# Minibinder changes against a PEP-CTERM protein-sorting domain-containing protein

The target was a PEP-CTERM protein-sorting domain-containing protein from Planctomycetota.

Target sequence: MRAKQILQLSLITIFVFGSASAANTIVQTIYFGQDGIFNQFDCSTGTLNFIRIDITLNIYGGQFNYDNDSTSEASGNLQFGETAGVRDTSDVCLLESLNDYIFDDGNIYAYTSCNFVLSPDNGDGGTNYDSTPPDGAVLFGSDKSVTESGYIPDVFWTQGDKGFLGTGTYTILYSLMPWTDFTGQNVNQIQFSCTPPVSADGSITVIYDYDAIPEPAALSLLTAGIFVCCNKKKS

Starting binder: LPQPDMNDPDNMEEFLEDRIRILKKQVARSGVDDEELRQLLEELEDNFEKFQQAKEAGDERLIIQYQMRTANSILKVLRYIRRQ

A model of the two together, with the target as the first chain:
Amino acid sequence: MRAKQILQLSLITIFVFGSASAANTIVQTIYFGQDGIFNQFDCSTGTLNFIRIDITLNIYGGQFNYDNDSTSEASGNLQFGETAGVRDTSDVCLLESLNDYIFDDGNIYAYTSCNFVLSPDNGDGGTNYDSTPPDGAVLFGSDKSVTESGYIPDVFWTQGDKGFLGTGTYTILYSLMPWTDFTGQNVNQIQFSCTPPVSADGSITVIYDYDAIPEPAALSLLTAGIFVCCNKKKS
Amino acid sequence: LPQPDMNDPDNMEEFLEDRIRILKKQVARSGVDDEELRQLLEELEDNFEKFQQAKEAGDERLIIQYQMRTANSILKVLRYIRRQ
């Protein structure tokens, strides 16, 4: 083993004895499209410091077509994109009850926005869906990436098949939902469509941060290895 | 897939129904019970009904419009109860 391996052993030893200056982590990431199955934290590994969840939402493209269907000018701001939310299975509200602690409304948002002014619809007898100016417009979506993080309160660090602690797994359900928000003057009569819709992907990352419990046998072997390396030049 | 298929109205309906079911649990847990919330929930139910009517009629533009309005209504309710 080279100097790189000796440095790795020294780092592990520092973690086991050194304290809070170097924490161990277990990082698990799933990407949207995969089942959200995560390993529980096995308490035989160590003492858990925190659980963090990071959600990344990426959006791509999309075309939002909109048209003022009223006899008054419409103006304001438009947001067009996606939102992602997380939840547990339906009978144990692990992440559903934790939505209040992770995110402001339990969702992460990614969107393109613009200001608009749409002339009145002067078309007689028609409600034709026409996104051409001046009474219609088009917003092309921009590519966006957003990450939000939350910490799981320790009152939820529970054992069992629906908790975060144990030797099994748990499931995080997630969903993507289209999101549009009009604010301003006379916005309730705006008709709209998406052709194409926004595309989205992203990930959920669960991080366990913990202090390891030293194993006497493994610790003795690591100490003896460091001692031998310190007393003799490596060959 | 966790993302609903925007081009499959039956898939989108199932998705929205599930999200509304979850939202009703969140509303009940929040303990909020005022006139503003009732108005937001009525708007949500109206938008979802209009989505279902558009789906029955096969009106692709109205399907897209009301599935997005329904999604927005879900989030408006959620924001309201969290601010209380």

All structures and binding outcomes here were computed, and none was measured.

## Mutant 1: I22→E, R29→G, L62→H

Binder I22 and R29 lay in helix 1 and L62 in helix 3. Their contacts were unknown because the starting design could not be placed reliably on the target. With these changes under evaluation, the binder was predicted to be looser than the start. It also lacked a dependable pose, so the contacts offered no explanation. The start remained the working design.

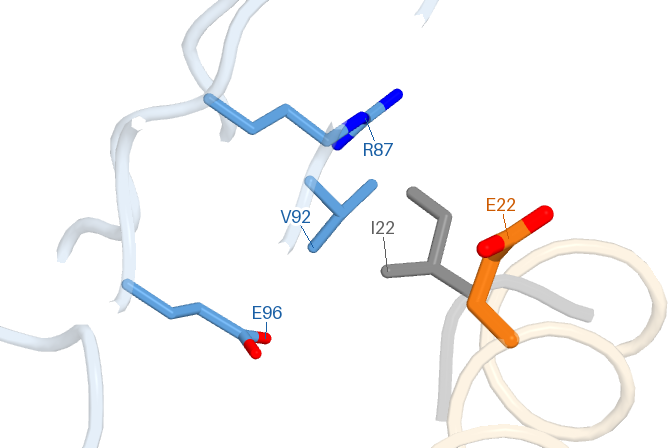
I22→E near target R87, V92 and E96, with the old side chain gray, the new one orange and target residues blue. In every panel, a dashed line is a polar contact in that particular model; a bond that most other predictions lack is treated as absent in the text.

## Mutant 2: D18→E

Binder D18, in helix 1, likewise had no assignable contacts. Compared with the working design, D18→E produced looser predicted binding. The longer acidic side chain left the placement unresolved, and the change was dropped.

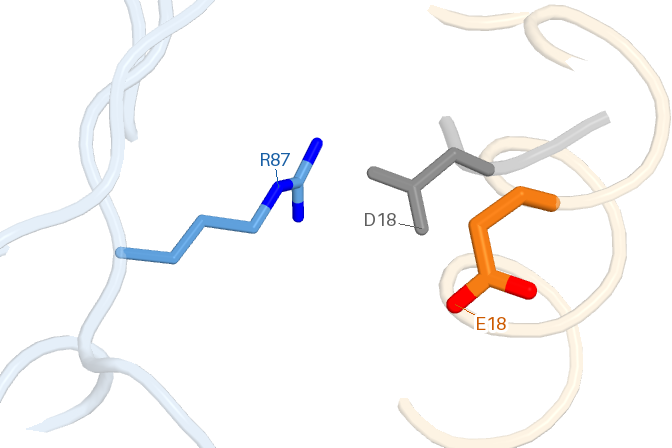
D18→E near target R87.

## Mutant 3: R19→Q

The neighbouring R19 had no known partner either. Introduced into the binder, R19→Q gave a greatly improved predicted affinity. A credible pose emerged, with Q19 hydrogen bonding to target S175 and packing against M177. The shorter, neutral amide probably suited this strand, and removing a positive charge may have eased repulsion from nearby target R87. This became the working design.

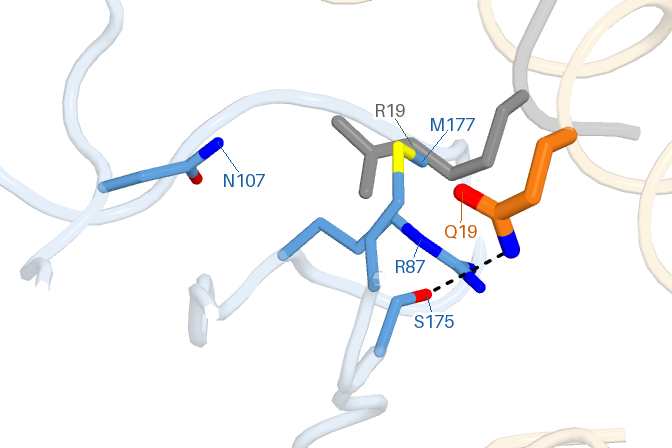
R19→Q with target R87, N107, S175 and M177.

## Mutant 4: Q19→M

Binder Q19 touched target S175 and M177. When Q19→M was evaluated, the result was a far looser predicted binder than the working design. The pose became uncertain again. Methionine is similar in size but a poor hydrogen bond partner, suggesting that the polar link to S175 mattered more than packing. Q19 stayed.

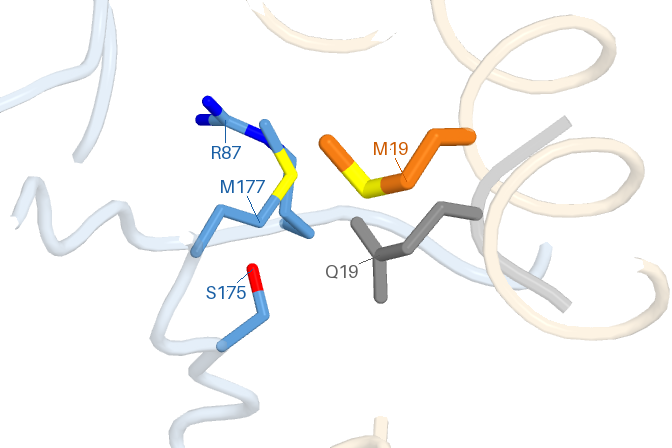
Q19→M with target R87, S175 and M177.

## Mutant 5: P2→N, F51→A

Binder P2, in the N-terminal loop, packed against target Y174 and shared a backbone hydrogen bond with L176. F51, in helix 2, had no lasting target contact. Against the working design, the pair produced tighter predicted binding and was carried forward.

N2 kept the proline's contacts, and A51 stayed off the interface. Binder M12 and A71 gained packing on target P178, while R21 lost its salt bridge to target D91 and M68 left target F80 and T180. A small reseating may have helped, but neither change could be credited alone.

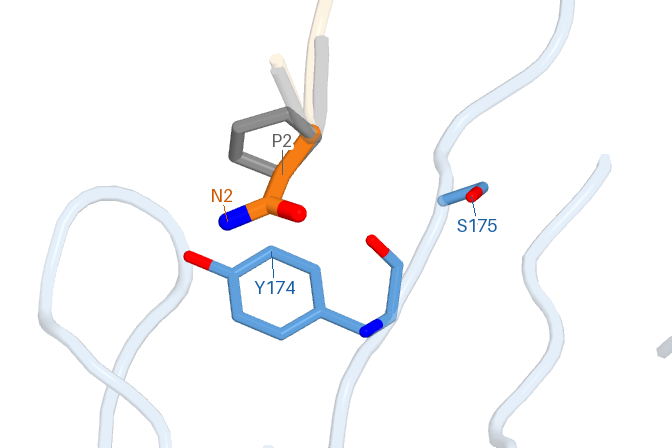
P2→N beside target Y174 and S175.

## Mutant 6: L41→I, Q52→R, A71→G

Binder L41 and Q52, in helix 2, made no regular contact, while A71 in helix 3 rested on target M177 and P178. Introduced together, the changes left predicted affinity about the same.

I41 and R52 remained off the target, and G71 only grazed M177. New packing of binder P4 on target P178, and of binder M68 and N72 on target T180, may have offset the missing methyl group. The working design was unchanged.

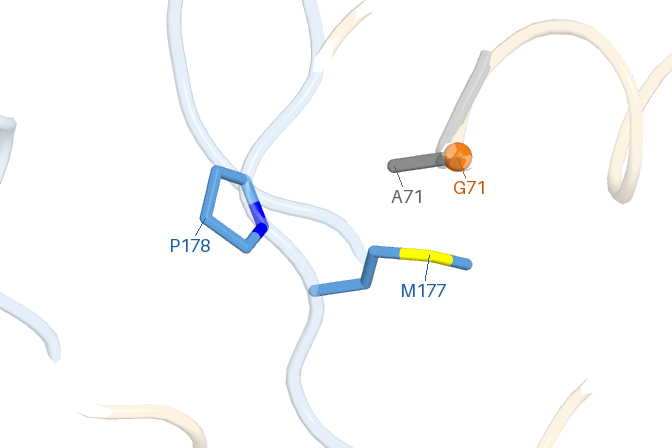
A71→G beside target M177 and P178.

## Mutant 7: Q65→W, I74→M

In helix 3, Q65 packed against target Q191 and F192, hydrogen bonding to Q191 and the F192 backbone. Binder I74 lay against target M177. Evaluation of this pair gave a much looser predicted binder, which was set aside.

W65 kept only packing on F192, and M74 scarcely reached M177. Binder I22 and K25 also lost packing on target D91. The missing glutamine hydrogen bonds were a plausible cause, though this mutant could not separate the changes.

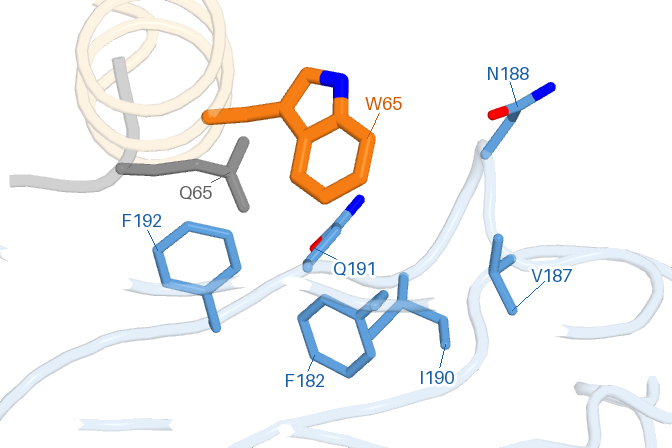
Q65→W with target N188, I190, Q191 and F192.

## Mutant 8: Q26→N, I64→N, A71→G

Binder Q26, in helix 1, hydrogen bonded to the backbone of target D91. In helix 3, I64 only brushed target C194, and A71 packed against M177 and P178. Compared with the working design, these changes produced tighter predicted binding, and all three were kept.

N26 preserved its bond, and G71 had little contact. N64 packed against target S193 and C194 and hydrogen bonded to the C194 backbone. Binder R21 regained target D91 and binder M68 reached target W179, while binder Q19 and I74 left target M177. An amide suits exposed strand backbone, making N64 a likely contributor, although it was not isolated.

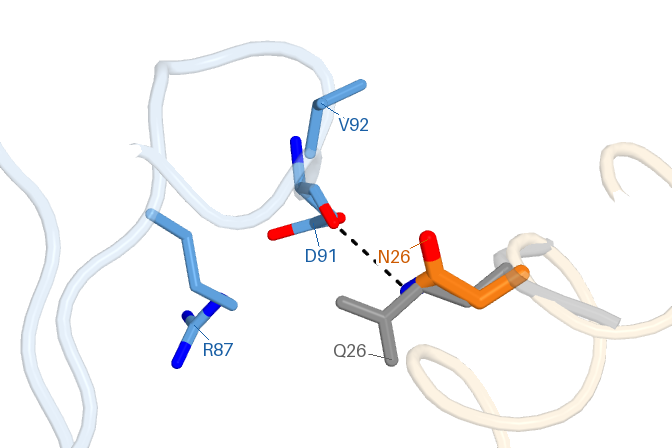
Q26→N with target R87, D91 and V92.

## Mutant 9: N2→V, R61→N, L75→Q

Binder N2 now hydrogen bonded to target Y174, besides its earlier contacts. In helix 3, R61 packed against target Y129 and bonded to the F192 backbone, while L75 lay on target Y109, M177 and W179. Once introduced, the changes compromised predicted affinity and were not kept.

V2 lost the Y174 hydrogen bond, and N61 lost the one to F192. Q75 packed against target T83 and W179 and bonded to N107 and Y109. Those bonds may not have repaid the losses or the cost of burying an amide in a largely hydrophobic patch.

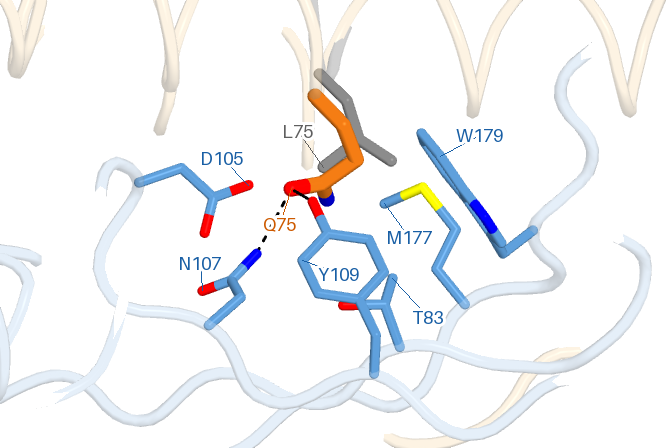
L75→Q with target T83, N107, Y109, M177 and W179.

## Mutant 10: N2→P, N64→I

Binder N2 touched target Y174 and L176, and N64 touched S193 and C194. With both starting residues restored for evaluation, the binder was predicted to be far looser than the working design.

P2 kept its packing and backbone bond but lost the Y174 hydrogen bond. I64 made no lasting contact, and binder R61 lost its bond to target F192. This suggested that at least one asparagine mattered, and both were retained.

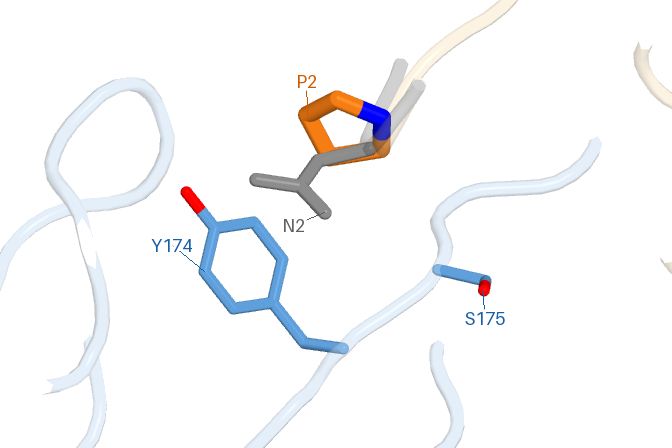
N2→P beside target Y174 and S175.

## Mutant 11: F15→L

Binder F15, in helix 1, packed against target S175 and M177. Relative to the working design, F15→L produced looser predicted binding. L15 reached only M177, and binder N2 lost its contacts with target Y174 and L176. The broad phenyl ring may have helped seat the N-terminal loop along this strand, so F15 stayed.

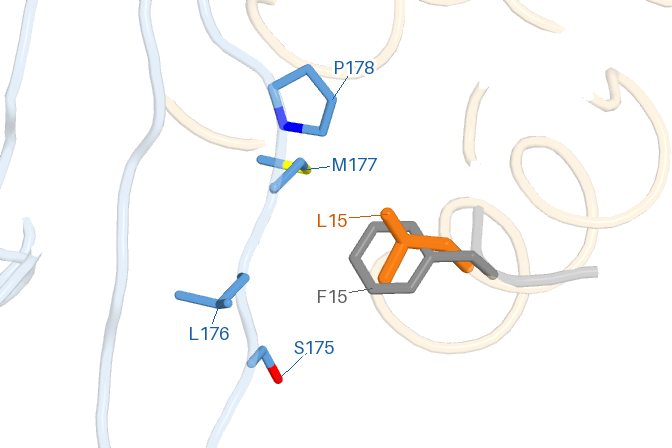
F15→L with target S175, L176, M177 and P178.

## Mutant 12: Q19→E, R21→Q, R61→F

Binder Q19 hydrogen bonded to target S175, R21 formed a salt bridge with target D91, and R61 touched target Y129 and F192. Introduced as a set, the changes roughly conserved predicted affinity.

E19 kept the S175 bond, packed against M177 and formed a salt bridge with target R87. Q21 lost contact. F61 gave up the backbone bond but lay across target Y129, Q191, F192 and S193. Binder N2 also lost its hydrogen bond to target Y174. Gains and losses may have cancelled, and the working design stood.

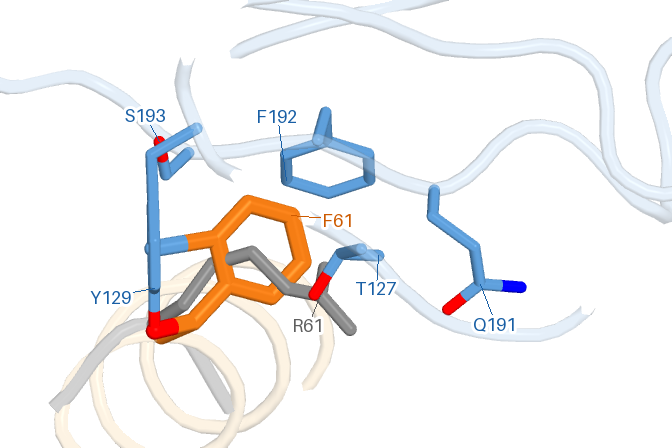
R61→F with target Y129, Q191, F192 and S193.

## Mutant 13: F15→H

The working design still had F15 against target S175 and M177. When F15→H was evaluated, it gave a looser predicted binder and was discarded. H15 traded that packing for a hydrogen bond to the target L176 backbone, and binder N2 again lost Y174 and L176. Taken with leucine, this suggested a need for a ring both large and nonpolar.

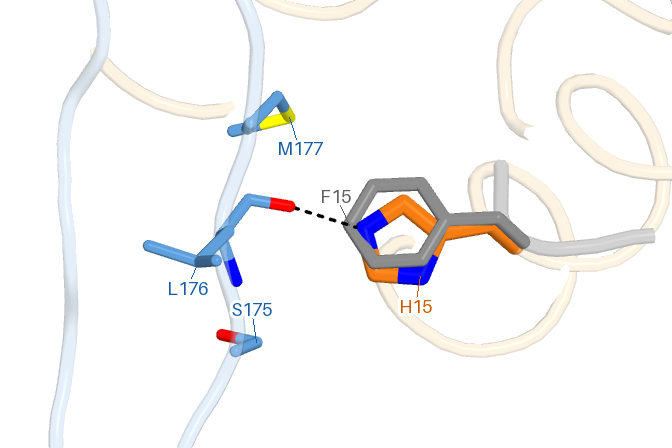
F15→H with target S175, L176 and M177.

## Mutant 14: Q19→L, Q65→Y

Binder Q19 hydrogen bonded to target S175, and Q65 to target Q191 and the F192 backbone. Compared with the working design, the pair produced much looser predicted binding and was dropped. No trustworthy pose remained. Each change removed an amide that probably anchored its helix, but their shares could not be separated.

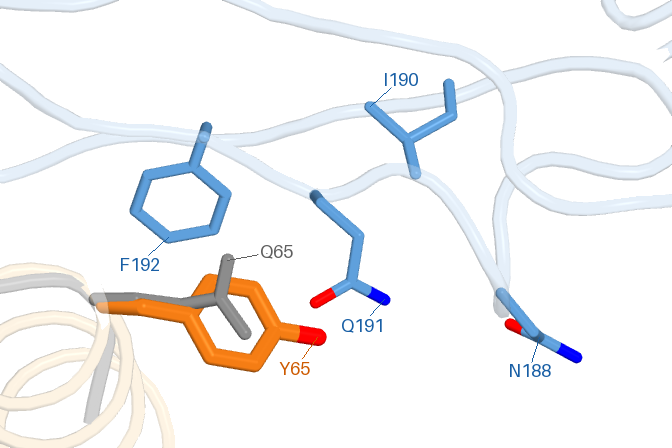
Q65→Y overlaid on the working design's pose, with target N188, I190, Q191 and F192.

## Mutant 15: Q65→W

Here only binder Q65, with its packing and hydrogen bonds at target Q191 and F192, was replaced. Introduced alone, Q65→W severely compromised predicted affinity.

The binder shifted, W65 settled against target V187 and N188, and binder N2 lost target Y174. The bulky indole apparently could not reproduce the amide's fit. This change alone could therefore have accounted for the loss in mutant 7, and Q65 stayed.

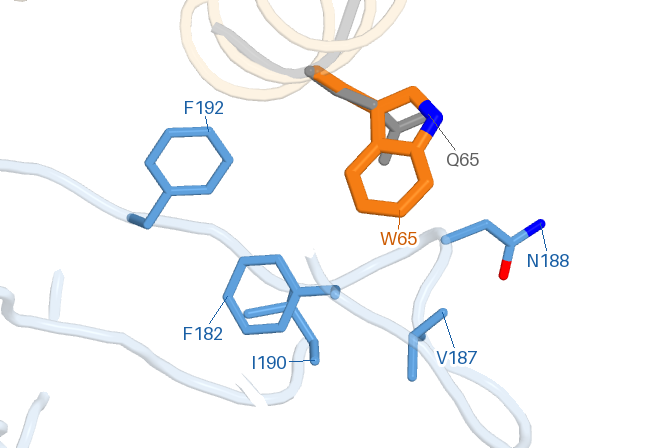
Q65→W with target V187, N188, I190 and F192, the working design overlaid on the mutant's pose.

## Mutant 16: Q65→F

Binder Q65, still bonded to target Q191 and F192, was exchanged for a smaller aromatic. With Q65→F under evaluation, the binder was predicted to be far looser, and it was rejected. Its pose could not be established. Every aromatic tried here had fared poorly, suggesting that the site needed a slender hydrogen bonding side chain.

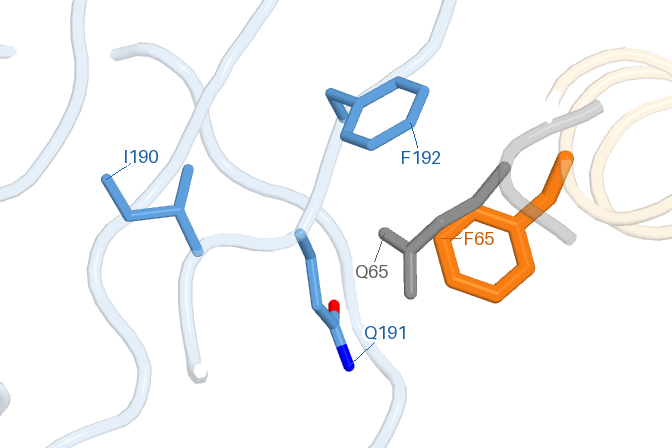
Q65→F with target I190, Q191 and F192.

## Mutant 17: R79→Y, R83→H

Near the end of helix 3, binder R79 packed against and formed a salt bridge with target D105, and hydrogen bonded to Y109. Binder R83 paired with target D104. Against the working design, the changes produced far looser predicted binding and were not adopted.

The binder no longer had a reliable placement. Tyrosine is neutral and histidine mostly so, which probably removed the attraction to this acidic loop. Neither arginine was tested separately.

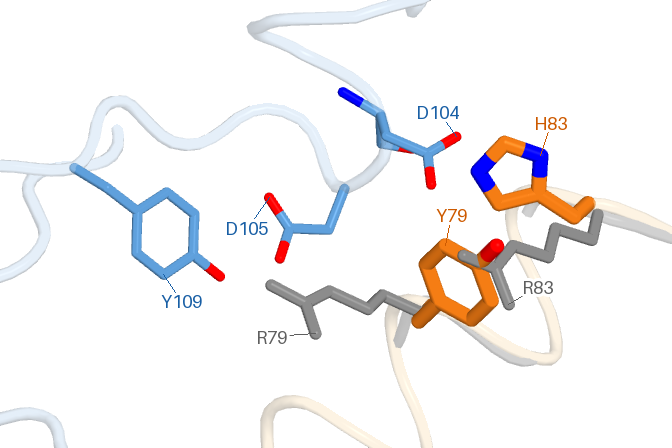
R79→Y and R83→H overlaid on the working design's pose, with target D104, D105 and Y109.

## The final design

The best design was mutant 8, carrying P2→N, R19→Q, Q26→N, F51→A, I64→N and A71→G. It had a confidently modelled interface and was predicted to bind far more tightly than the start.

Final binder: LNQPDMNDPDNMEEFLEDQIRILKKNVARSGVDDEELRQLLEELEDNFEKAQQAKEAGDERLINQYQMRTGNSILKVLRYIRRQ

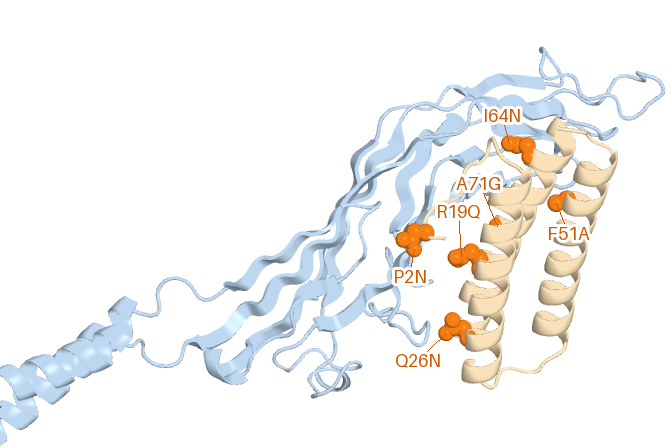
The final complex, with the target pale blue, the binder pale orange and side chains differing from the start as orange spheres.

## What the predictions favored

The predictions favored polar anchors around a hydrophobic centre. Single changes supported binder Q19 at target S175, binder Q65 at target Q191 and F192, and binder F15 over target S175 and M177. Glutamate at 19 was tolerated alongside other changes.

Grouped changes gave less certain support to binder N2 at target Y174, N64 at the target C194 backbone, L75 on target Y109, M177 and W179, and R79 and R83 at target D105 and D104. In the final model, binder M68 also packed across target P178, W179, T180, F192 and C194, while binder R21, K25 and N26 held target D91.

The choices to avoid, according to the predictions, were arginine or nonpolar residues at binder position 19, aromatics at 65, leucine or histidine at 15, losing both asparagines at 2 and 64, and removing both positive charges at 79 and 83.